The starting design is a 122-residue nanobody (VHH) modelled against a bacterial mRNA interferase.

Target sequence: MRGEIWGANLDPTKGREQSGTRPVLIVSVDPFNQGPAQLAIVIPLTRTDKRVRSHVPIAPPEGGLDERSFVMCEAVRSVSKERLTQRWGAVSGQTLAAVEERLRFLMGL

Starting nanobody: QLQLVESGGGLVQPGGSLRLSCAASGFTVSNNNMAWVRQPHGKGLEYIATINAWGGSKWYSDSVKGRFTISRDNAKNTLYLQMNSLKPEDTAMYYCAKTYFDRNNKPVIDYKGQGTQVTVSS

Predicted complex (target, then binder):
């Protein structure tokens, strides 16, 4: 589960026609992911290149993504696992290491 | 409960056309990586067309490229396969599938319907 890209159903109260499924990268460790809290710690992706240091690019076909995308490490958050609706793919070890480096920097670790 | 129900198969002459439908319940087609796979009698599964959840990009195998078209109708929660210029080699059981990609970027079937038979015969 850690390192996987999932479709996440965020903000389901928006309108009747919910199209809010967005890619997220799971960064929490598997003992937590499988734990009783029913939570995962994830980082959302965007298609927008904002040229910020905290973003990690992913190029197709990595992660099961068909468009160039960016892992927004500053947007790391917890979500209920019920919001993780579909497995899309997984990132490489190199991409996961780049994300980890960004998270350490952002948190002063 | 997830359900995928394929329909639209049948007997057709070479050069003919068929449109397959796949009605989905228990999940939203447009939020998932979807595929059509086929299995000729006594052979393994072959991926023939996919549509990506993120950007909606389509992929076709070389054996069907230019003849088959995958599409979806979000209002009906339904996946389609338009099959034109059918050949005897297209004879197979056709399945709709909900998929994901493994760490090697290979497609994996998460859930597959029971299939619909397509027979192309003179």
């Amino acid at each position: 589960m850690r390192g996987e890209i999932w479709g996440a159903n965020l903000d389901p109260t928006k309108g009747r026609e919910q199209s809010g499924t967005r890619p997220v990268l799971i960064v929490s460790v598997d003992p937590f992911n499988q734990g009783p809290a029913q939570l995962a710690i994830v980082i959302p992706l965007t298609r927008t290149d904002k040229r910020v240091r905290s973003h990690v690019p992913i190029a197709p076909p990595e992660g099961g993504l068909d468009e160039r995308s960016f892992v927004m490490c500053e947007a790391v958050r917890s979500v209920s696992k019920e919001r993780l609706t579909q497995r899309w793919g997984a990132v490489s070890g190199q991409t996961l290491a780049a994300v980890e480096e960004r998270l350490r920097f952002l948190m002063g670790l | 409960q997830l359900q995928l129900v394929e329909s639209g198969g049948g007997l057709v002459q070479p050069g003919g056309s068929l449109r397959l439908s796949c009605a989905a319940s228990g999940f939203t087609v447009s939020n998932n990586n979807m595929a059509w796979v086929r299995q000729p009698h006594g052979k393994g599964l072959e991926y023939i067309a996919t549509i990506n959840a993120w950007g909606g990009s389509k992929w076709y195998s070389d054996s069907v490229k230019g003849r088959f078209t995958i599409s979806r109708d979000n209002a009906k929660n339904t996946l389609y396969l338009q099959m034109n210029s059918l050949k005897p080699e297209d004879t197979a059981m056709y399945y709709c599938a909900k998929t994901y990609f493994d760490r090697n970027n290979k497609p994996v079937i998460d859930y597959k319907g029971q299939g619909t038979q397509v027979t192309v015969s003179s």

All structures and binding outcomes here come from computation, and none has been measured. Residues are numbered sequentially along each chain, without an antibody numbering scheme.

The nanobody sits across a target strand that includes Gln86 to Ala90 and a neighboring loop around Pro61 to Glu67. On the strand, target Trp88 meets binder Ala53, Trp54 and Tyr100 and hydrogen-bonds to the backbones of binder Asn31 and Phe101. In the loop, target Asp66 is held by binder Asn52 and the stretch from Gly55 to Ser57. This design is the first baseline, the design on which a trial is built and against which it is compared.

## Trial 1: N52S

The N52S variant's affinity for the target is estimated to be far lower than the baseline's. Binder Asn52 hydrogen-bonds to the backbone of target Gly64 and rests against Asp66. With serine, the complex cannot be modelled reliably. Serine is still polar, but it is probably too short to reach the same backbone.

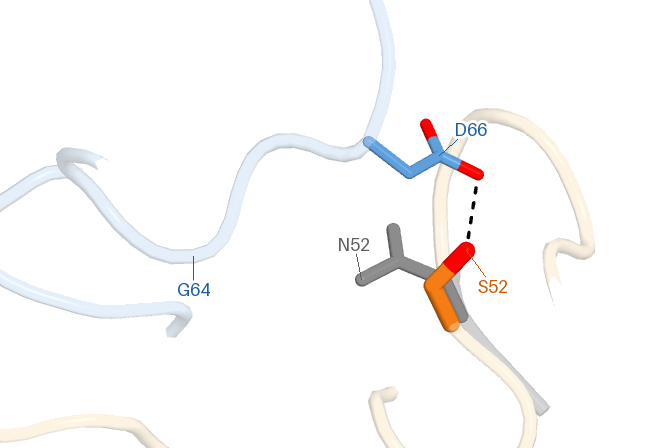
N52S beside target Gly64 and Asp66, with the old side chain in gray, the new one in orange and target residues in blue. Only one of the repeated predictions is pictured each time, with dashes for its possible hydrogen bonds; a bond that most other predictions lack is treated as absent in the text.

## Trial 2: A53E

A53E yields a binder predicted to grip the target much less firmly than the baseline does. The methyl group of binder Ala53 lies against target Trp88, whereas the glutamate variant has no dependable placement. A longer, charged side chain likely fits poorly so close to the aromatic ring.

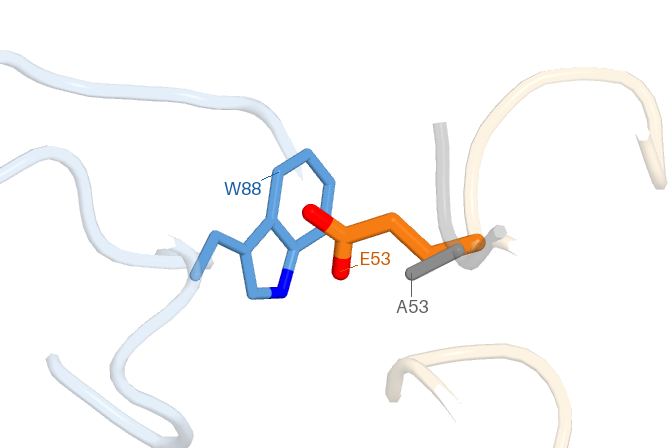
A53E near target Trp88, with the variant laid onto the baseline's pose.

## Trial 3: N52R

The predicted effect of N52R on binding is detrimental. Binder Arg52 keeps the asparagine's contacts with target Gly64 and Asp66 and adds a hydrogen bond to the Leu65 backbone. Binder Phe101 also gains a backbone hydrogen bond with target Ala90. These contacts do not explain the loss, though confining a long, flexible, charged side chain may carry its own cost.

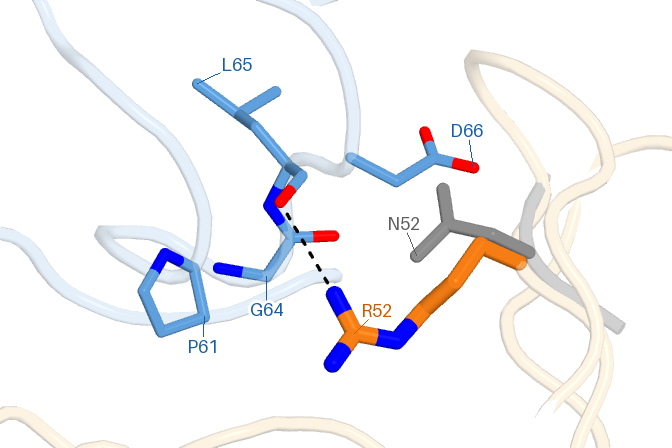
N52R with target Pro61, Gly64, Leu65 and Asp66.

## Trial 4: W54Q

The W54Q variant's affinity is estimated to be lower than the baseline's. Binder Trp54 nestles among target Pro23, Arg47, Leu65 and Trp88 and hydrogen-bonds to Ser69. Where the glutamine variant sits is uncertain. An amide can still donate a hydrogen bond, but it presumably cannot replace the broad nonpolar face of the indole ring.

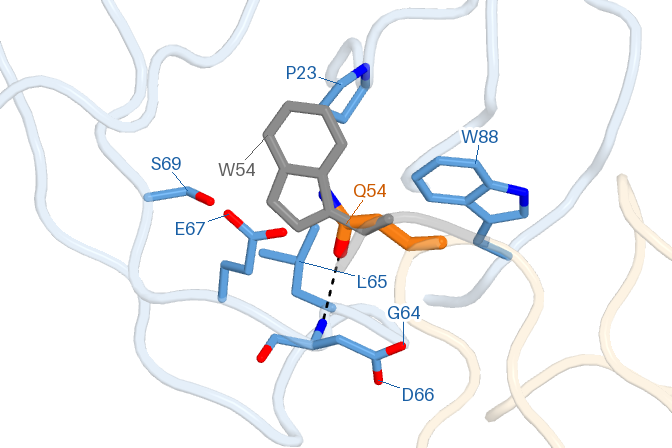
W54Q among target residues including Pro23, Leu65, Ser69 and Trp88.

## Trial 5: N32H+W54L

N32H+W54L yields a binder expected to hold the target far less firmly than the baseline does. Binder Asn32 originally touches target Gln86, and binder Trp54 spans the patch around target Pro23 and Trp88. No trustworthy arrangement emerges for the variant. Leucine is hydrophobic but may be too small for that patch, although the histidine could also contribute to the loss.

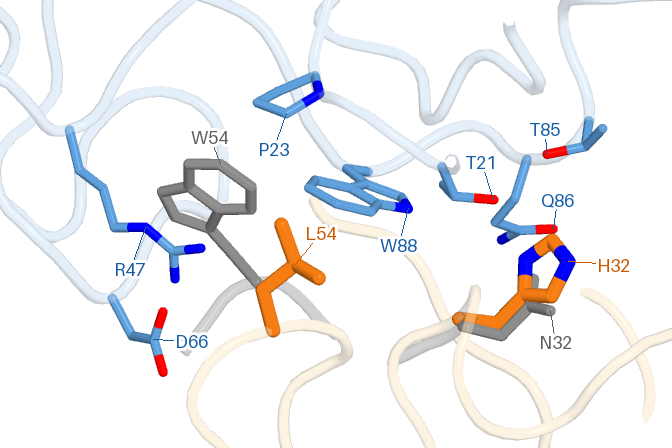
N32H+W54L overlaid on the baseline's pose, near target Pro23, Arg47, Gln86 and Trp88.

## Trial 6: T99Q+F101N

The computed effect of T99Q+F101N on binding is strongly detrimental. Binder Thr99 only grazes target Arg87, while binder Phe101 covers target Gly64 and pairs its backbone with that of Trp88. The new contacts cannot be assigned with confidence. A polar asparagine may suit the surface at Gly64 poorly, or the larger glutamine may disturb the binder's loop.

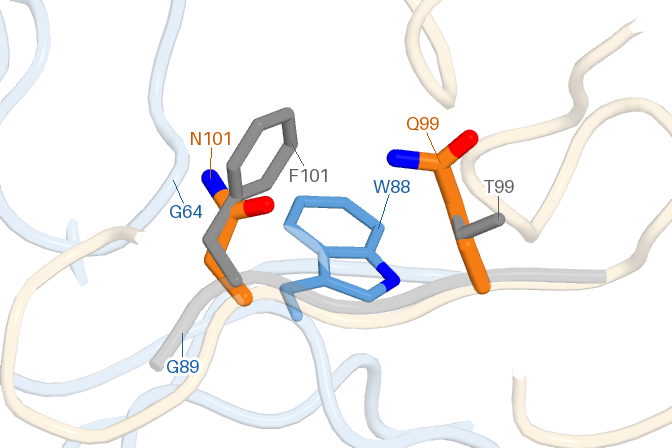
T99Q+F101N placed on the baseline's pose, with target Gly64, Trp88 and Gly89.

## Trial 7: Y100K+F101R

The Y100K+F101R variant's estimated affinity falls far below the baseline's. Binder Tyr100 leans on target Arg87 and Trp88, and binder Phe101 on target Gly64. The variant replaces both rings with flexible, positive side chains and finds no convincing position. Lost packing and repulsion from target Arg87 are plausible causes, but the two mutations cannot be separated here.

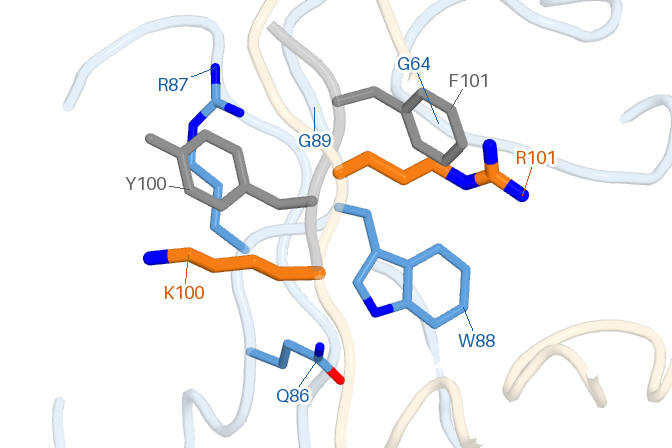
Y100K+F101R beside target Gly64 and the strand from Gln86 to Gly89.

## Trial 8: W54K+F101H

W54K+F101H yields a binder whose modelled grip is much weaker than the baseline's. Binder Trp54 and Phe101 supply nonpolar contact, around target Pro23 and at target Gly64 respectively, and the variant's placement is unresolved. Both replacements are more polar, and lysine could bring a positive charge close to target Arg47. Either mutation might be responsible.

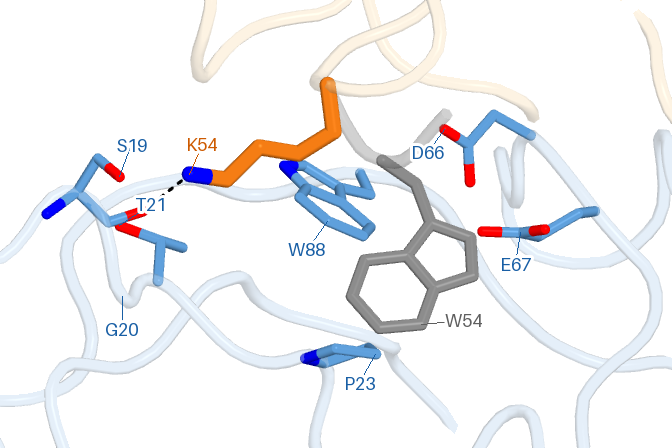
The W54K mutation of this pair, with target residues including Thr21, Pro23, Asp66 and Trp88.

## Trial 9: W54E+R103Q

The effect of W54E+R103Q on binding is predicted to be severely detrimental. Binder Arg103 hydrogen-bonds to the backbones of target Arg2 and Val91 and lies against Ala90. The variant gives up this side chain along with the Trp54 ring, and its binding geometry is unclear. A carboxylate seems a poor match for target Pro23, Leu65 and Trp88, though this trial alone cannot apportion the loss.

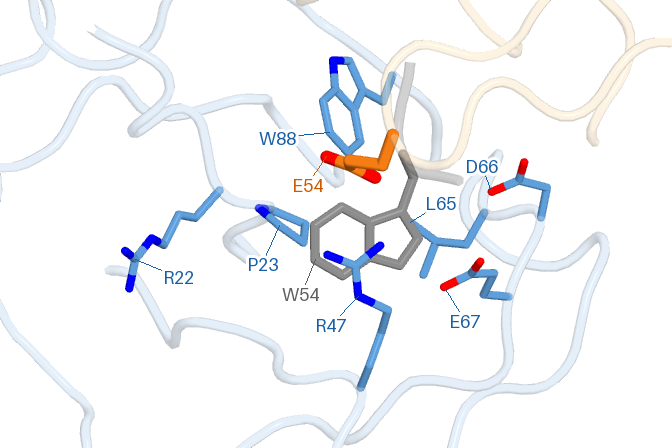
The W54E mutation, with the variant laid onto the baseline's pose near target Pro23, Arg47, Leu65 and Trp88.

## Trial 10: W54Y

The W54Y variant's affinity is estimated to be much lower than the baseline's. Tyrosine is aromatic and can hydrogen-bond, yet the variant cannot be placed reliably at the site where binder Trp54 meets target Pro23, Leu65 and Trp88. This suggests that the size and shape of the fused indole matter beyond aromatic character alone.

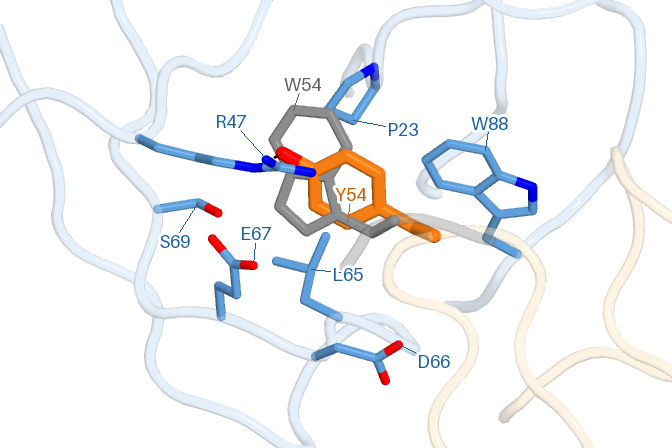
W54Y among target residues including Pro23, Arg47, Leu65, Ser69 and Trp88.

## Trial 11: Y100T

Y100T yields a binder predicted to grip far less firmly than the baseline does. The ring of binder Tyr100 rests on target Arg87 and Trp88, and with threonine there is no well-defined complex. Threonine retains a hydroxyl but has little reach, so the large, flat ring is probably what this part of the strand needs.

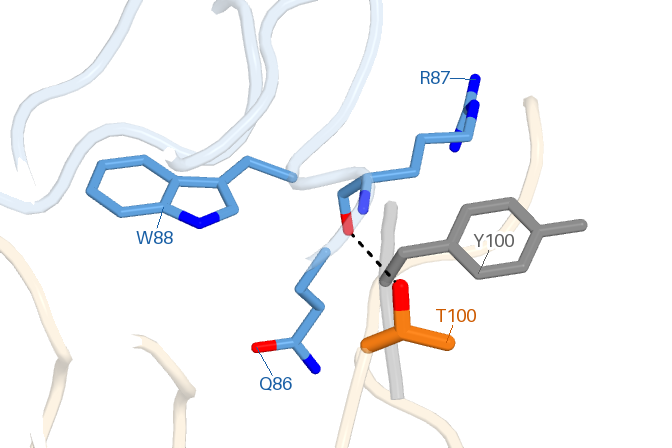
Y100T beside target Gln86, Arg87 and Trp88.

## Trial 12: Y100Q+N105I

The modelled effect of Y100Q+N105I on binding is strongly unfavorable. In the baseline, binder Tyr100 lies along the target strand and binder Asn105 touches target Pro61. The variant's contacts remain uncertain. Losing the ring would fit the Y100T result, but a cost from the isoleucine cannot be excluded.

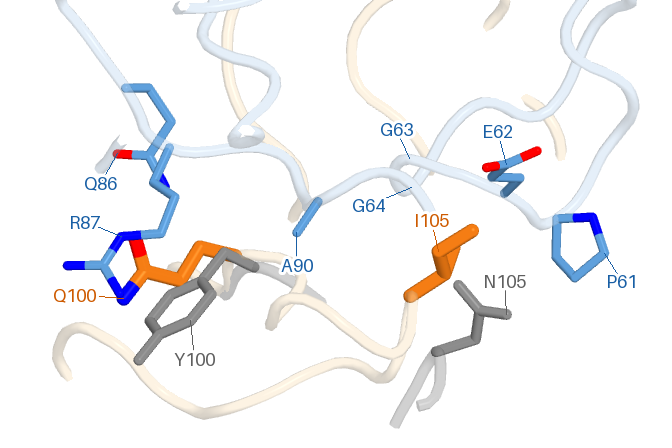
Y100Q+N105I overlaid on the baseline's pose, near target Pro61, Glu62, Gln86 and Arg87.

## Trial 13: R103Q

The R103Q variant's affinity is estimated to be close to the baseline's. Binder Gln103 loses the arginine's hydrogen bonds to target Arg2 and Val91 and only brushes Ala90, Val91 and Ser92. Meanwhile, binder Phe101 gains a backbone hydrogen bond with target Ala90. The arginine's contacts appear dispensable or compensated, which points to W54E as the main liability in trial 9. The starting design remains the baseline.

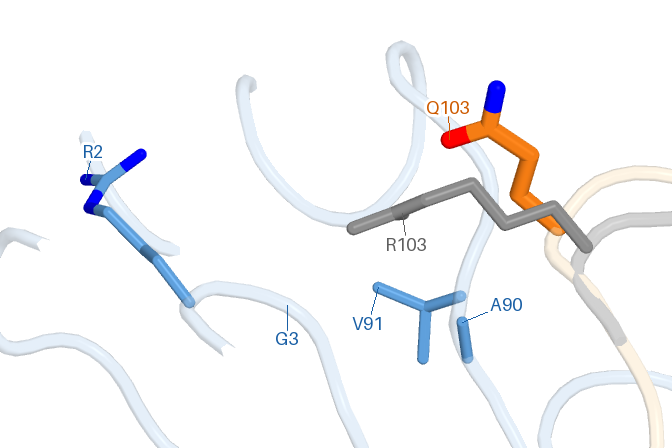
R103Q with target Arg2, Gly3, Ala90 and Val91.

## Trial 14: G55L+D110Y

G55L+D110Y yields a binder predicted to grip the target far more firmly than the baseline does. Binder Leu55 keeps the glycine's backbone hydrogen bond to target Asp66 and adds packing against Arg47, Asp66 and Glu67. Binder Tyr110 lightly touches target Arg87, whereas Asp110 makes no steady contact.

Elsewhere, binder Asn33 gains a hydrogen bond to the target Gly64 backbone, binder Phe101 reaches target Pro61, and binder Tyr100 trades target Trp88 for Gly89. Binder Asn31 stops packing against target Thr21, and binder Trp54 loses its hydrogen bond to target Ser69. Leucine covering the carbon portions of charged side chains is a plausible source of the gain, but neither mutation is tested alone. Both carry forward as the new baseline.

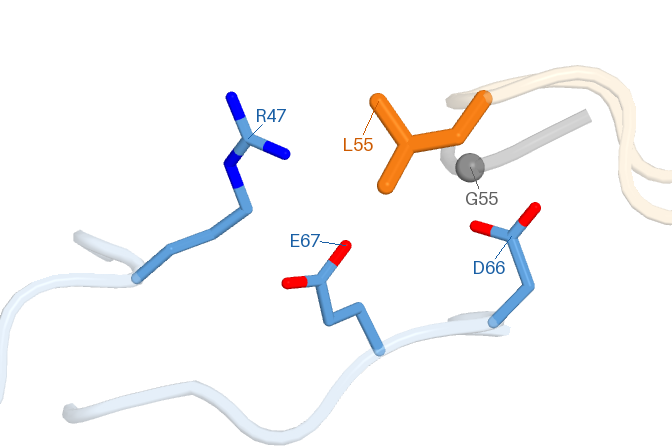
The G55L mutation of this pair, beside target Arg47, Asp66 and Glu67.

## Trial 15: F101V

The predicted effect of F101V on binding is favorable. Like Phe101 in the current baseline, binder Val101 sits against target Pro61 and Gly64 and pairs its backbone with those of Trp88 and Ala90. The unchanged contacts leave the gain unexplained. One possibility is that valine, which favors extended conformations, steadies the pairing with the target strand. F101V joins the baseline.

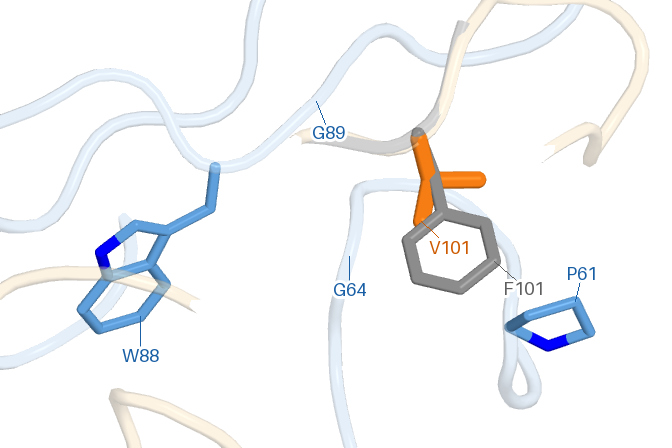
F101V with target Pro61, Gly64, Trp88 and Gly89.

## Trial 16: N33M

The N33M variant's affinity is estimated to be lower than that of the updated baseline. Binder Asn33 hydrogen-bonds to the backbone of target Gly64, which methionine merely skims. Binder Asn52 also loses its bond to that backbone, and binder Trp54 loses a contact it has in the baseline with target Glu67. Methionine lacks a side-chain donor, and its length may unsettle its neighbors. Asn33 stays.

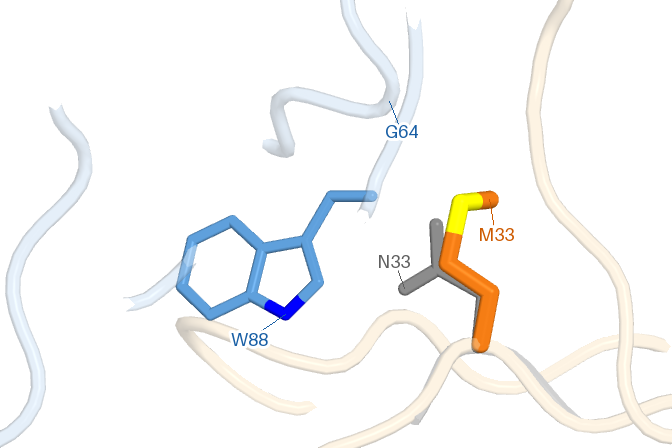
N33M near target Gly64 and Trp88.

## Trial 17: N52S

N52S, now made on the current baseline, yields a binder expected to grip the target less firmly. Binder Ser52 loses the asparagine's hydrogen bond to target Gly64 and keeps only a faint contact with Asp66, while binder Trp54 again parts from target Glu67. This supports the inference from trial 1 that serine is too short here. Asn52 stays.

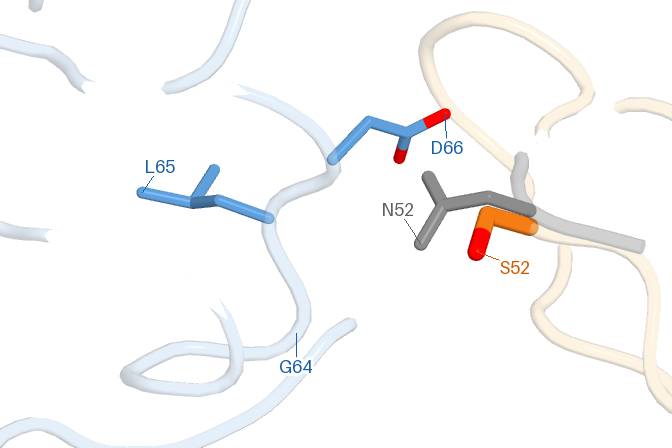
N52S with target Gly64, Leu65 and Asp66.

## The resulting design

The best design is G55L+D110Y+F101V. Its predicted binding is far better than the starting design's, and its interface is modelled with confidence.

Final sequence: QLQLVESGGGLVQPGGSLRLSCAASGFTVSNNNMAWVRQPHGKGLEYIATINAWLGSKWYSDSVKGRFTISRDNAKNTLYLQMNSLKPEDTAMYYCAKTYVDRNNKPVIYYKGQGTQVTVSS

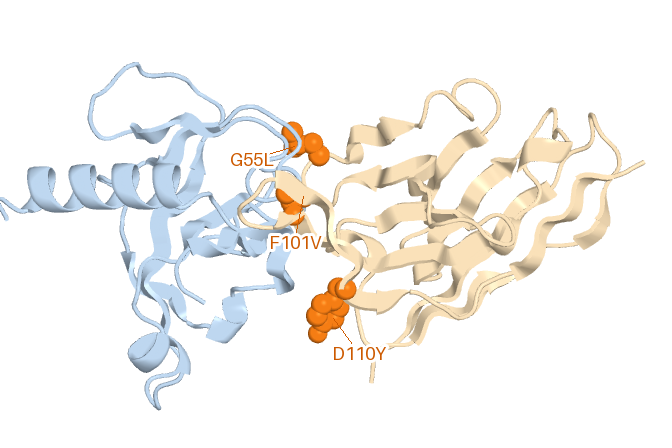
The whole final complex, with the target in pale blue, the binder in pale orange and the side chains that differ from the start as orange spheres.

## What this target wants

The predictions favor tryptophan at binder position 54, spread across target Pro23, Arg47, Leu65 and Trp88, with a small alanine beside it at 53. Leucine at binder position 55 extends the packing over target Asp66 and Glu67, although its benefit is seen only together with binder Tyr110.

At the target loop, they favor asparagines at binder positions 33 and 52, whose amides reach the backbone of target Gly64. The backbone of binder residues 55 to 57 and the Ser57 hydroxyl hold target Asp66 in both the starting and final designs.

Along the target strand, they favor tyrosine at binder position 100 against target Arg87, and a compact, nonpolar valine at binder position 101, whose backbone pairs with target Trp88 and Ala90. Binder position 103 appears less demanding, since it tolerates glutamine in the starting design.

The predictions argue against replacing binder Trp54, even with tyrosine, putting glutamate at 53, or removing the ring at 100. They also disfavor serine or arginine at 52 and methionine at 33. Polar or charged residues at 101 warrant caution, though they are tried only alongside other mutations.